Interviewer: The target is a polyketide cyclase/dehydrase from Rhodococcus, or possibly one domain of it: MARITGEVLIDAAITEVFDTVADERNEPRYNPRIVRAEMLTHEPVGAGSRFVAEPKGLGARGRMVLEMVEYQRPHRLHNVICSSYAHAHGTLTFAETGGGTRLRWDWAMRLVGPMRVLTPVLVFVGPRWERRNWVDLKNYLEGPSR

The starting design is a 74-residue minibinder: DEEKDEIKDILMDLFDKAILYNFNPDDEKVKKDFKKSFEEFVEAYEDLETDDEELEEFLESIEKAFEKFYEALQ

Here is the predicted structure of the unmutated complex.
């Protein structure tokens, strides 16, 4: 099990950052590695919500199911993510700082199947690999419409 | 350190290719792309000039991990 932590500063209001992240259907708008995301449960988004996301190039076998176990707007999410290559769970926390938002992630991630032998790789590059997604969010929210 | 950051970027790309290969083991283009990225990693770490023996041993273990992964998909 690899623990992956990090943070980014986003020049956007905490409610905007939180609401964008909490609704997984937004992810294809900013993450080029996710081509589709759908809500499996009924509106509104909150505790117990489940989503399916489809990574680019992986088809149905690569689909990820995200379950939102805890929803504390606008400060905290506790998510469980399962796919056929990895299981992850952890928290996203959001705090106001200098007029913007500090987003922190803290994941426990385990590779499954043939990917298990690559756990040392995940430990080594995982923080950089995960940060890539949140930098994409930062760029999206700080983009020209601001 | 620019060389360590470069190796991390190469490994991130290779890791992404490993995920694709894991799900598409019979796709010859995916397999070829994985092998090319693996060769790029090996070349980069063999060209690394460092006195850090722990880093060198770790990178060797990563190389062996990818070899095991490849064999598991045969």
């Amino acid at each position: 099990m690899a623990r992956i932590t990090g943070e980014v500063l986003i020049d956007a209001a905490i409610t905007e950052v939180f609401d964008t992240v909490a609704d997984e259907r937004n992810e294809p708008r900013y993450n080029p590695r996710i081509v589709r995301a759908e809500m499996l449960t009924h509106e509104p988004v909150g505790a117990g919500s489940r989503f399916v996301a489809e990574p680019k190039g992986l088809g149905a076998r690569g689909r990820m199911v995200l379950e939102m176990v805890e929803y504390q707007r606008p400060h905290r999410l506790h998510n469980v993510i399962c796919s056929s290559y990895a299981h992850a769970h952890g928290t996203l926390t959001f705090a106001e700082t200098g007029g913007g938002t500090r987003l922190r992630w803290d994941w426990a991630m385990r590779l499954v199947g043939p990917m298990r032998v690559l756990t040392p790789v995940l430990v080594f590059v995982g923080p950089r690999w995960e940060r890539r997604n949140w930098v994409d969010l930062k760029n999206y929210l700080e983009g020209p419409s601001r | 350190d620019e060389e360590k950051d470069e190796i991390k970027d190469i490994l991130m790309d290779l890791f992404d290719k490993a995920i694709l290969y894991n799900f598409n083991p019979d796709d010859e283009k995916v397999k070829k792309d994985f092998k090319k990225s693996f060769e790029e990693f090996v070349e980069a770490y063999e060209d690394l000039e460092t006195d850090d023996e722990e880093l060198e041993e770790f990178l060797e273990s990563i190389e062996k991990a990818f070899e095991k992964f490849y064999e598991a998909l045969q």

Where do they meet?

Designer: Mainly on a hydrophobic, helical stretch of the target from Pro114 to Trp129, with Arg128 and Arg132 at one end. Beside it lie the target's Leu58, Arg61 and Tyr85. The binder covers this site with helices 1 and 3. Every structure and binding outcome here is computed, not measured.

Interviewer: Changes always name binder residues, and each design is compared with the best so far. What about D9W/D16Q/L73M?

Designer: Asp9 and Asp16 form salt bridges with the target's Arg128 and Arg132, Asp16 also hydrogen-bonds to Trp129, and Leu73 touches Pro114. The design is predicted to bind worse. Met73 keeps its contact, but Trp9 finds no steady partner and Gln16 only grazes Trp129. Removing two acids near arginines may be the cost.

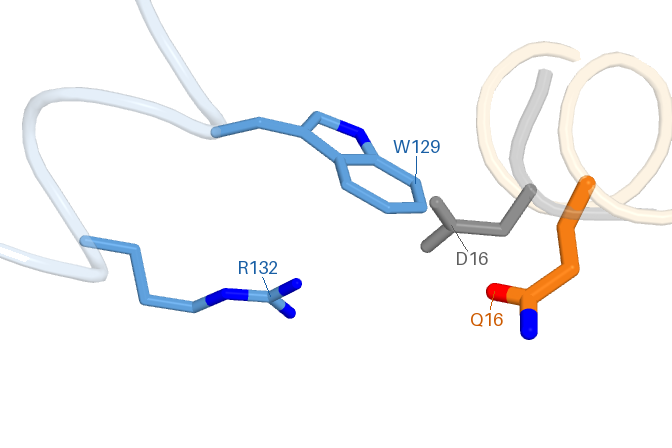
D16Q beside the target's Trp129 and Arg132, with the old side chain gray, the new one orange and target residues blue. Only one of the repeated predictions is pictured each time, with dashes for its possible hydrogen bonds; some don't hold up in repeat predictions, and the text doesn't count them.

Interviewer: And K4E/D9N/F69P?

Designer: Lys4 lies against the target's Phe124, Asp9 pairs with Arg128, and Phe69 covers Pro114, Met115 and Leu118. Computed binding goes down sharply. Glu4 and Asn9 hardly reach their partners, and Pro69 holds none. Proline probably also distorts helix 3.

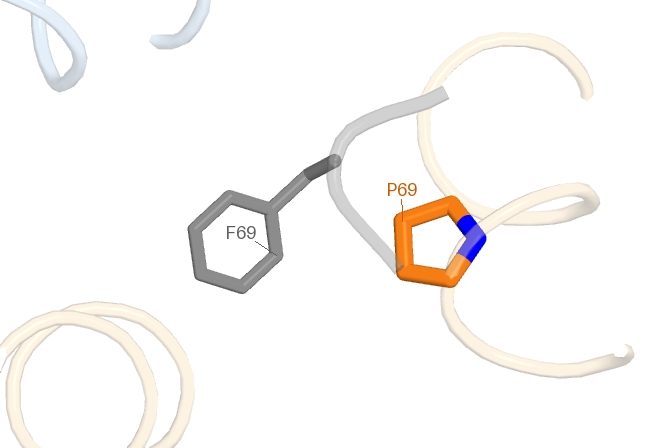
F69P, with the old binder laid onto the new pose and no target residue close enough to draw.

Interviewer: What does N24Y/F58R do?

Designer: Asn24, in a loop, only brushes the target's Gly57, while the binder's Phe58 meets Pro120 and Phe124. Predicted binding is improved, making this the best design so far. Tyr24 rests against the target's Arg61, and Arg58 still touches Phe124. Asp9 gains a salt bridge to Arg132 as Asp16 loses its own. The added tyrosine surface may help, though neither change is seen alone.

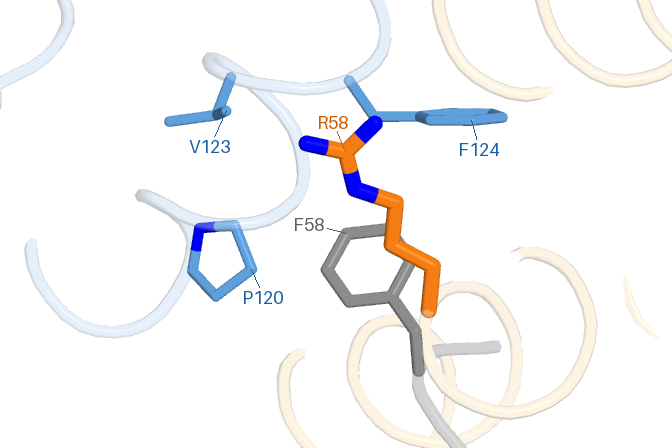
F58R with the target's Pro120, Val123 and Phe124.

Interviewer: With those two carried forward, how does I19V/I62M/F66M fare?

Designer: Ile19 sits among the target's Leu58, Tyr85 and Met115. Ile62 contacts Pro120, Val121 and Phe124, and Phe66 contacts Leu118 and Val121. The changes are predicted to be neutral, so they are not kept. All three replacements retain those partners, suggesting some freedom of shape among hydrophobic side chains.

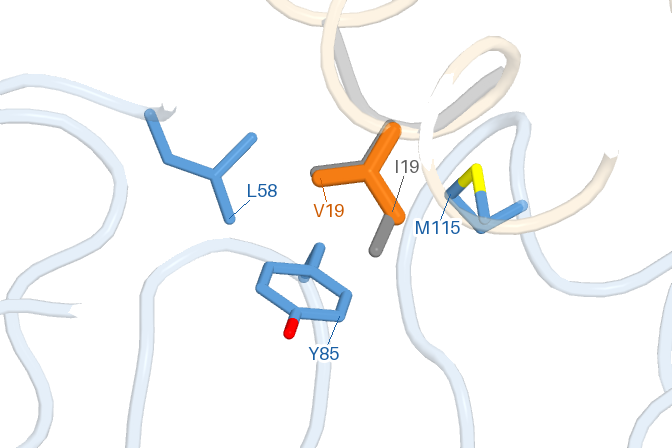
I19V with the target's Leu58, Tyr85 and Met115.

Interviewer: What about F66K/F69W?

Designer: Phe66 lies on the target's Leu118 and Val121, and Phe69 now spans Pro114, Met115, Val117 and Leu118. This is predicted to bind far worse. Lys66 has no stable contact. Trp69 hydrogen-bonds to the Val117 backbone and reaches Val121, but leaves Pro114 and Met115. A charge probably suits this greasy patch poorly, and tryptophan may be too large.

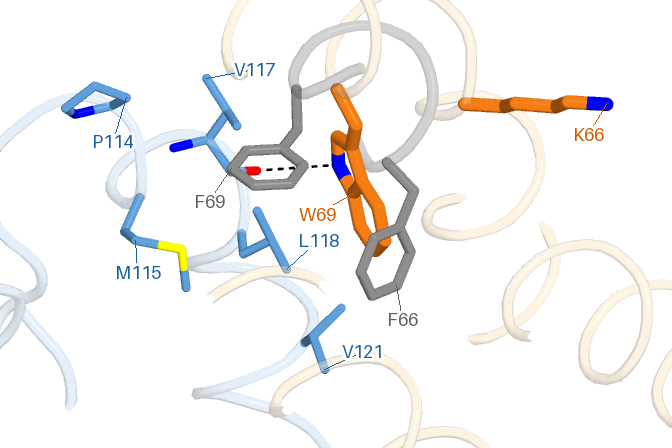
F69W and F66K with the target's Pro114, Met115, Val117, Leu118 and Val121.

Interviewer: And I62V/F66L/K68R?

Designer: Ile62 and Phe66 flank the target's Val121, and Lys68 touches Val117. Predicted binding is essentially unchanged. Val62 and Leu66 keep the same partners, while Arg68 lets go. Position 66 apparently does not require an aromatic ring.

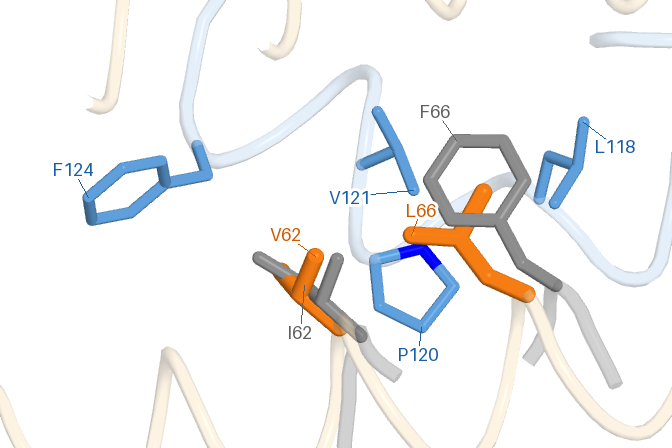
I62V and F66L with the target's Leu118, Pro120, Val121 and Phe124.

Interviewer: What happens with F15H/A65L/L73A?

Designer: Phe15 nestles among the target's Leu111, Met115, Leu118, Val121 and Trp129. Ala65 skims Val117 and Leu118, and Leu73 meets Pro114. The set is predicted to be strongly deleterious. His15 loses Leu111 and Met115, and Ala73 loses Pro114, although Leu65 gains contact with Val117, Leu118 and Pro120. A smaller, more polar ring plausibly fills the hollow around position 15 less well.

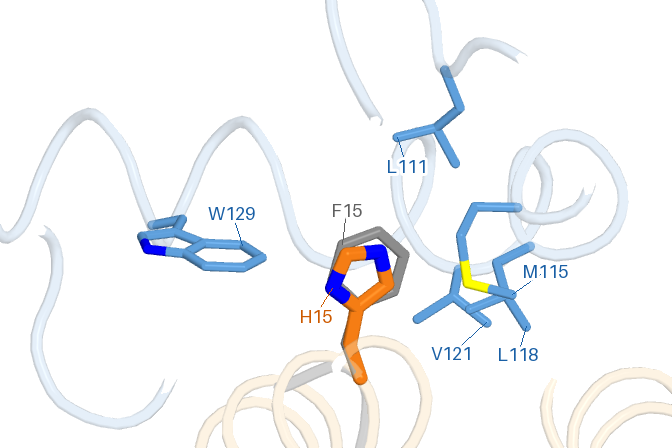
F15H with the target's Leu111, Met115, Leu118, Val121 and Trp129.

Interviewer: How about M12F/I62W/F69I?

Designer: Met12 reaches the target's Val125, Arg128, Trp129 and Arg132. Ile62 and Phe69 sit along the stretch from Pro114 to Phe124. Computed binding drops steeply. Trp62 and Ile69 keep their partners, and Trp62 adds a hydrogen bond to the Pro120 backbone. Phe12 loses Arg132, however, and Asp5 loses its salt bridge to Arg128. Two bulkier side chains may disturb the fit.

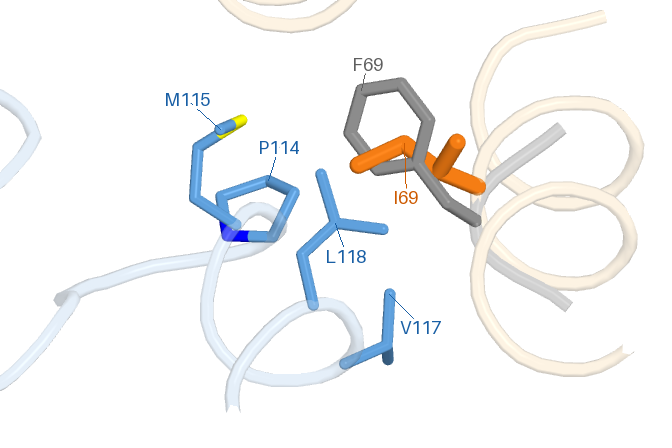
F69I with the target's Pro114, Met115, Val117 and Leu118.

Interviewer: What does I19Y/I62M/A65L give?

Designer: Ile19 links the target's Leu58 and Tyr85 to Met115, Ile62 touches Pro120, Val121 and Phe124, and Ala65 makes little contact. Predicted binding is reduced. Tyr19 loses Met115, and Met62 gives up Pro120, which Leu65 now touches. Since Met62 appeared in a neutral design, the extra bulk at 19 or 65 is the likelier cause.

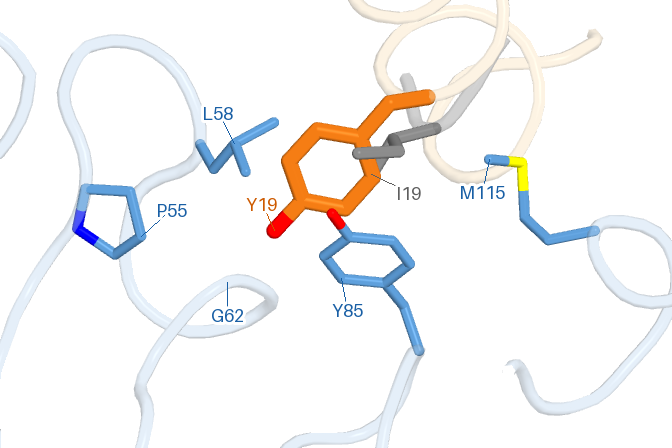
I19Y with the target's Pro55, Leu58, Gly62, Tyr85 and Met115.

Interviewer: And F15Y/F23E?

Designer: Phe15 occupies its hydrophobic hollow. Phe23 contacts the target's Leu58, Arg61, Gly62 and Tyr85, with a backbone hydrogen bond to Arg61. Computed binding stays about level. Tyr15 retains only Met115 and Val121, while Glu23 keeps its hold on Arg61 and hydrogen-bonds to Ser84. The lost contacts would suggest a drop, so they do not explain this result well.

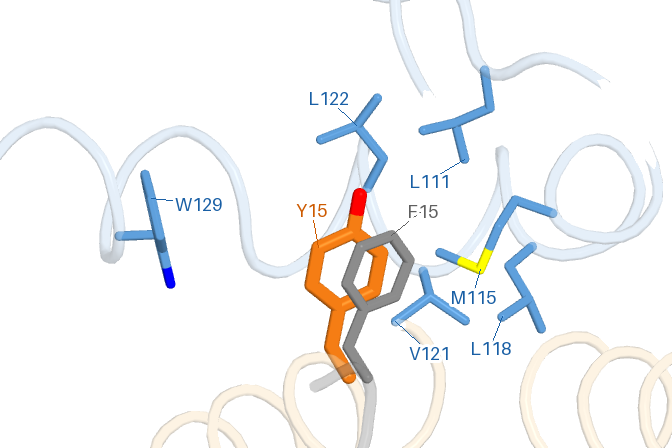
F15Y with the target's Leu111, Met115, Leu118, Val121, Leu122 and Trp129.

Interviewer: What about D5E/L11W/A65K?

Designer: Asp5 pairs with the target's Arg128, Leu11 lies on Phe124 and Val125, and Ala65 sits just off Val117 and Leu118. The design is predicted to bind much worse. Glu5 keeps the salt bridge, Trp11 keeps both partners, and Lys65 reaches Pro120. But the binder's Lys4 and Lys8 both leave Phe124, so the larger residues may be crowding the interface.

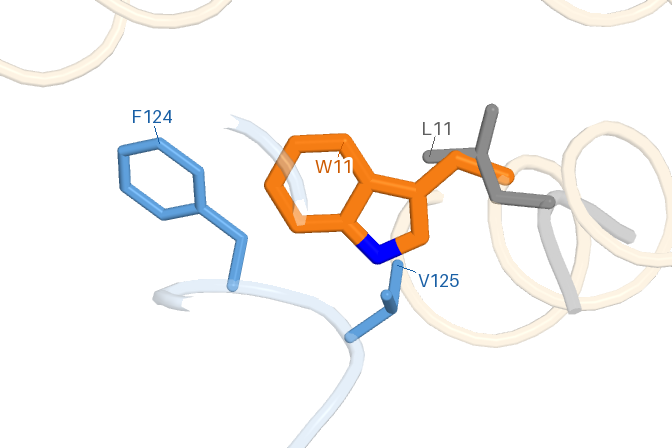
L11W with the target's Phe124 and Val125.

Interviewer: How does F15R/L55K/L59I turn out?

Designer: Phe15 has five hydrophobic partners, while Leu55 and Leu59 both touch the target's Phe124. Predicted binding is greatly reduced, and the binder shifts position. Arg15 keeps only Trp129, and neither Lys55 nor Ile59 holds a contact. Putting charges against nonpolar surface is the probable problem.

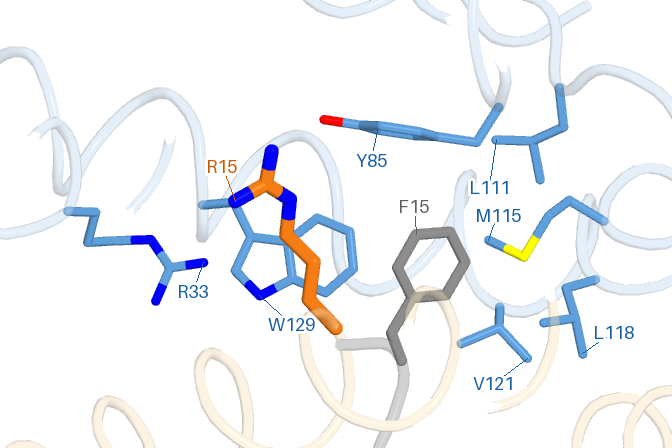
F15R with target residues including Leu111, Met115, Leu118, Val121 and Trp129.

Interviewer: And I19L/R58E?

Designer: Ile19 meets the target's Leu58, Tyr85 and Met115, and the binder's Arg58 meets Phe124. The pair is predicted to be neutral. Both replacements keep those contacts despite the charge reversal, which suggests that positive charge at binder position 58 matters little.

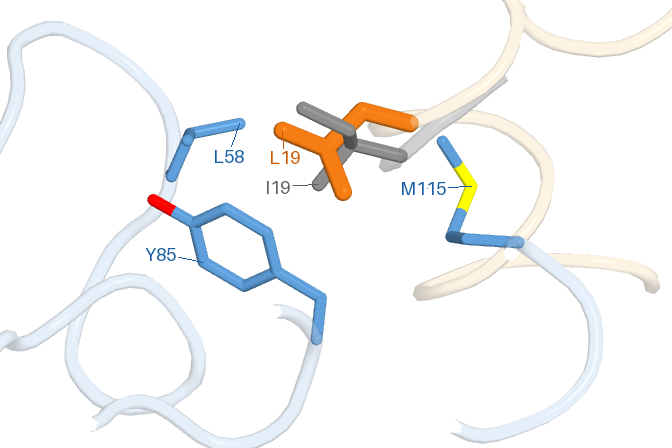
I19L with the target's Leu58, Tyr85 and Met115.

Interviewer: What does M12V/L55Y do?

Designer: Met12 contacts the target's Val125, Arg128, Trp129 and Arg132, and Leu55 contacts Phe124. Computed binding holds roughly steady. Val12 and Tyr55 keep all those partners, and Asp16 takes the Arg132 salt bridge back from Asp9. A compact hydrophobic residue seems enough at 12.

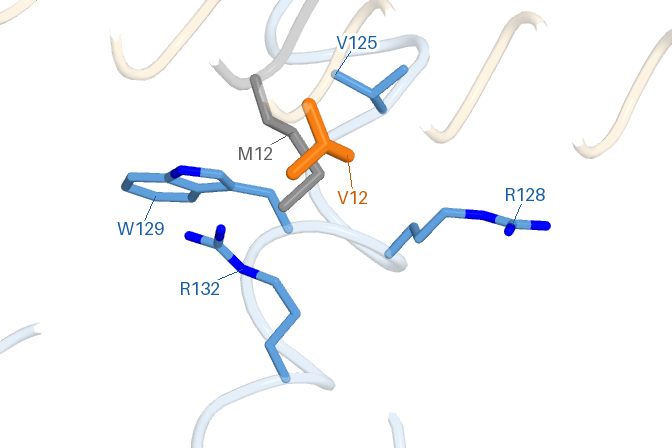
M12V with the target's Val125, Arg128, Trp129 and Arg132.

Interviewer: What about A18V/L59F/F69I?

Designer: Ala18 grazes the target's Met115 and Leu118, Leu59 touches Phe124, and Phe69 runs from Pro114 to Leu118. This combination is predicted to be deleterious. Val18 makes fuller contact and Phe59 stays on Phe124, but Ile69 loses Pro114. Valine and isoleucine branch close to the backbone and may suit these helical positions poorly, though the contacts offer little explanation.

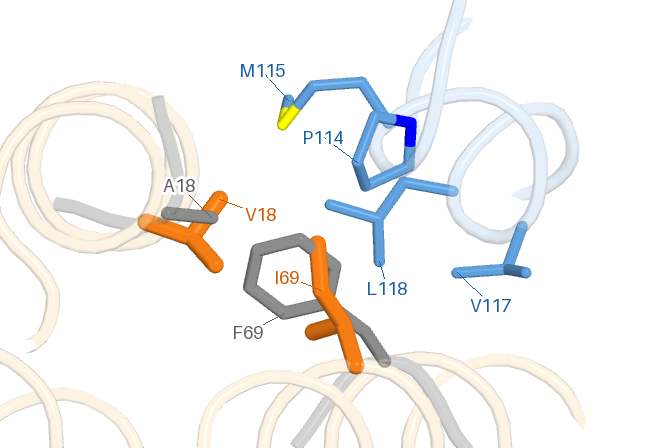
F69I and A18V with the target's Pro114, Met115, Val117 and Leu118.

Interviewer: And K8V/R58K/S61A?

Designer: Lys8 stretches across the target's Phe124, Val125 and Arg128. The binder's Arg58 touches Phe124, and its Ser61 just reaches Pro120. Predicted binding is about the same. Val8 keeps only Arg128, Lys58 stays on Phe124, and Ala61 has no steady partner. Asp5 also loses its salt bridge, so these outlying contacts look dispensable.

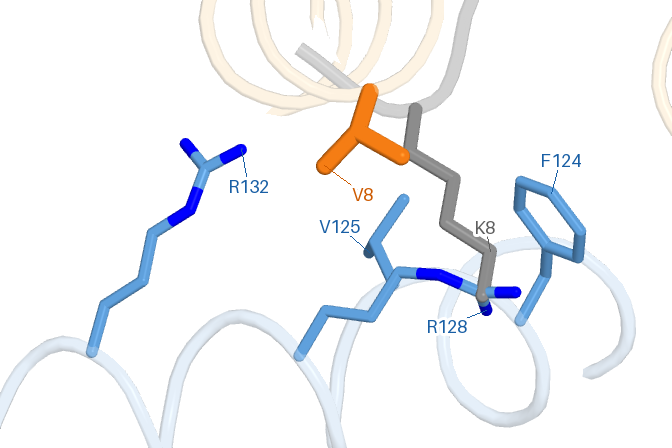
K8V with the target's Phe124, Val125, Arg128 and Arg132.

Interviewer: What happens with D16H/F23L/F69L?

Designer: Asp16 currently pairs with the target's Arg33 and touches Trp129. Phe23 contacts Leu58, Arg61, Gly62 and Tyr85, and Phe69 covers Pro114, Met115, Val117 and Leu118. Computed binding goes up, and this becomes the best design so far. His16 now touches the target's Leu58, and Tyr24 hydrogen-bonds to that residue's backbone. Leu23 keeps Leu58 and Arg61, and Leu69 keeps all but Met115. The smaller leucines may let the helices settle more comfortably, but no single change can be credited.

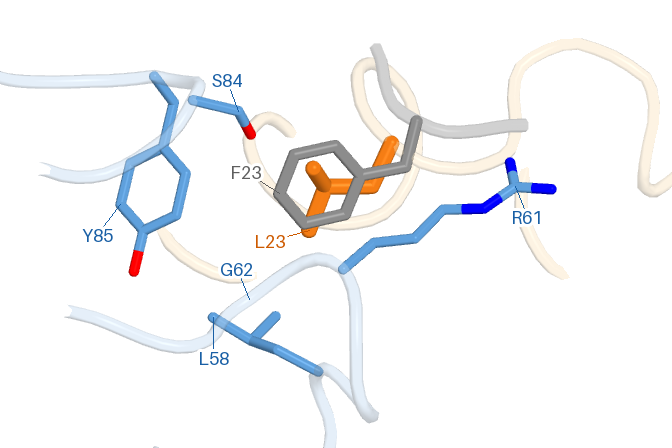
F23L with the target's Leu58, Arg61, Gly62, Ser84 and Tyr85.

Interviewer: Building on that, what about A18F/N22F/K68Y?

Designer: Ala18 lightly touches the target's Met115 and Leu118, Asn22 meets Met115, and Lys68 meets Val117. The design is predicted to bind far worse. Phe18 presses on both its neighbours, Phe22 adds Tyr85 and Pro114, and Tyr68 stays on Val117. Yet Ile19 loses Met115 and Met12 loses Arg132, so the new rings may displace existing packing.

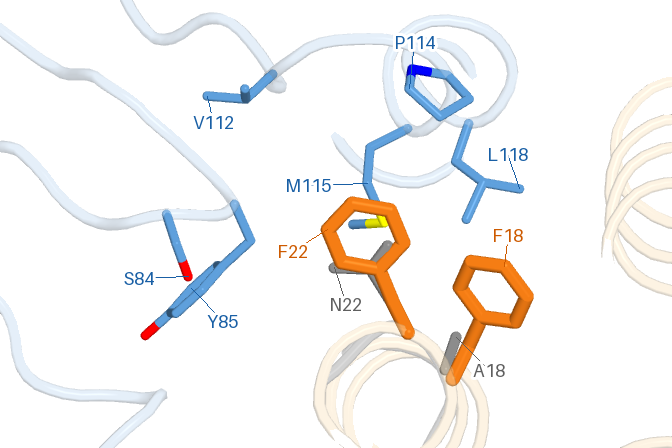
N22F and A18F with target residues including Tyr85, Pro114, Met115 and Leu118.

Interviewer: And L55I/F66R?

Designer: Leu55 touches the target's Phe124, and Phe66 covers Leu118 and Val121. Computed binding falls heavily. Ile55 keeps its contact, but Arg66 holds none, and Ile62 loses Phe124. As with lysine at 66, a charge facing hydrophobic surface is the likely cause.

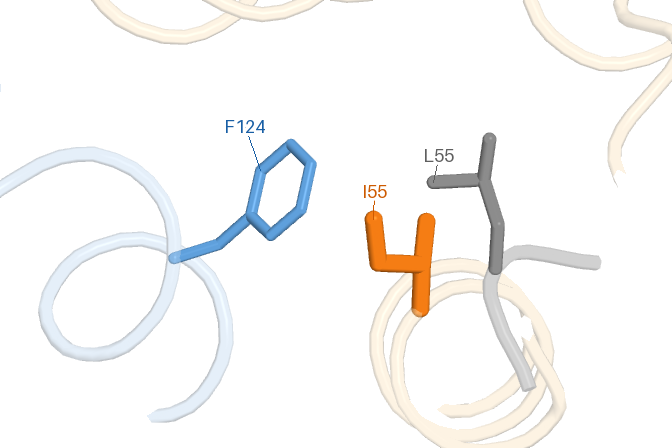
L55I with the target's Phe124.

Interviewer: Which design comes out best overall?

Designer: The one carrying D16H/F23L/N24Y/F58R/F69L. It is predicted to bind better than the start, with a confidently modelled interface. Its sequence is: DEEKDEIKDILMDLFHKAILYNLYPDDEKVKKDFKKSFEEFVEAYEDLETDDEELEERLESIEKAFEKLYEALQ

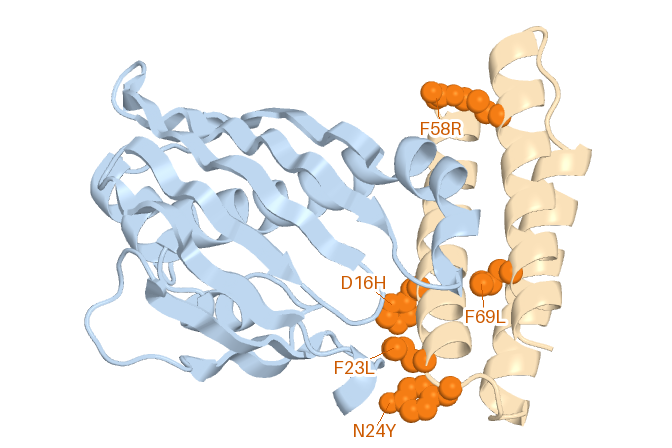
The whole final complex, with the target pale blue, the binder pale orange and side chains that differ from the start as orange spheres.

Interviewer: So what does this target want from a binder?

Designer: The predictions favor a close-fitting hydrophobic face against the target's Pro114 to Trp129, carried by binder positions 11, 12, 15, 19, 62, 66 and 69. Position 15 suits phenylalanine or perhaps tyrosine, and 66 accepts phenylalanine, leucine or methionine. Moderate aliphatic side chains fit 11, 12, 19 and 62. At 69, leucine or phenylalanine is favored over isoleucine, tryptophan or proline.

Near the target's Leu58 and Arg61, they favor His16, Leu23 and Tyr24 together. Asp9 is worth keeping opposite Arg128, while binder positions 8 and 58 look permissive.

They disfavor positive charge at 15 or 66, histidine at 15, large rings at 11, 12, 19 or 62, and enlarging Ala18 or Ala65. Because the changes come in groups, these preferences are inferences, but added contacts from added bulk repeatedly fail to improve predicted binding.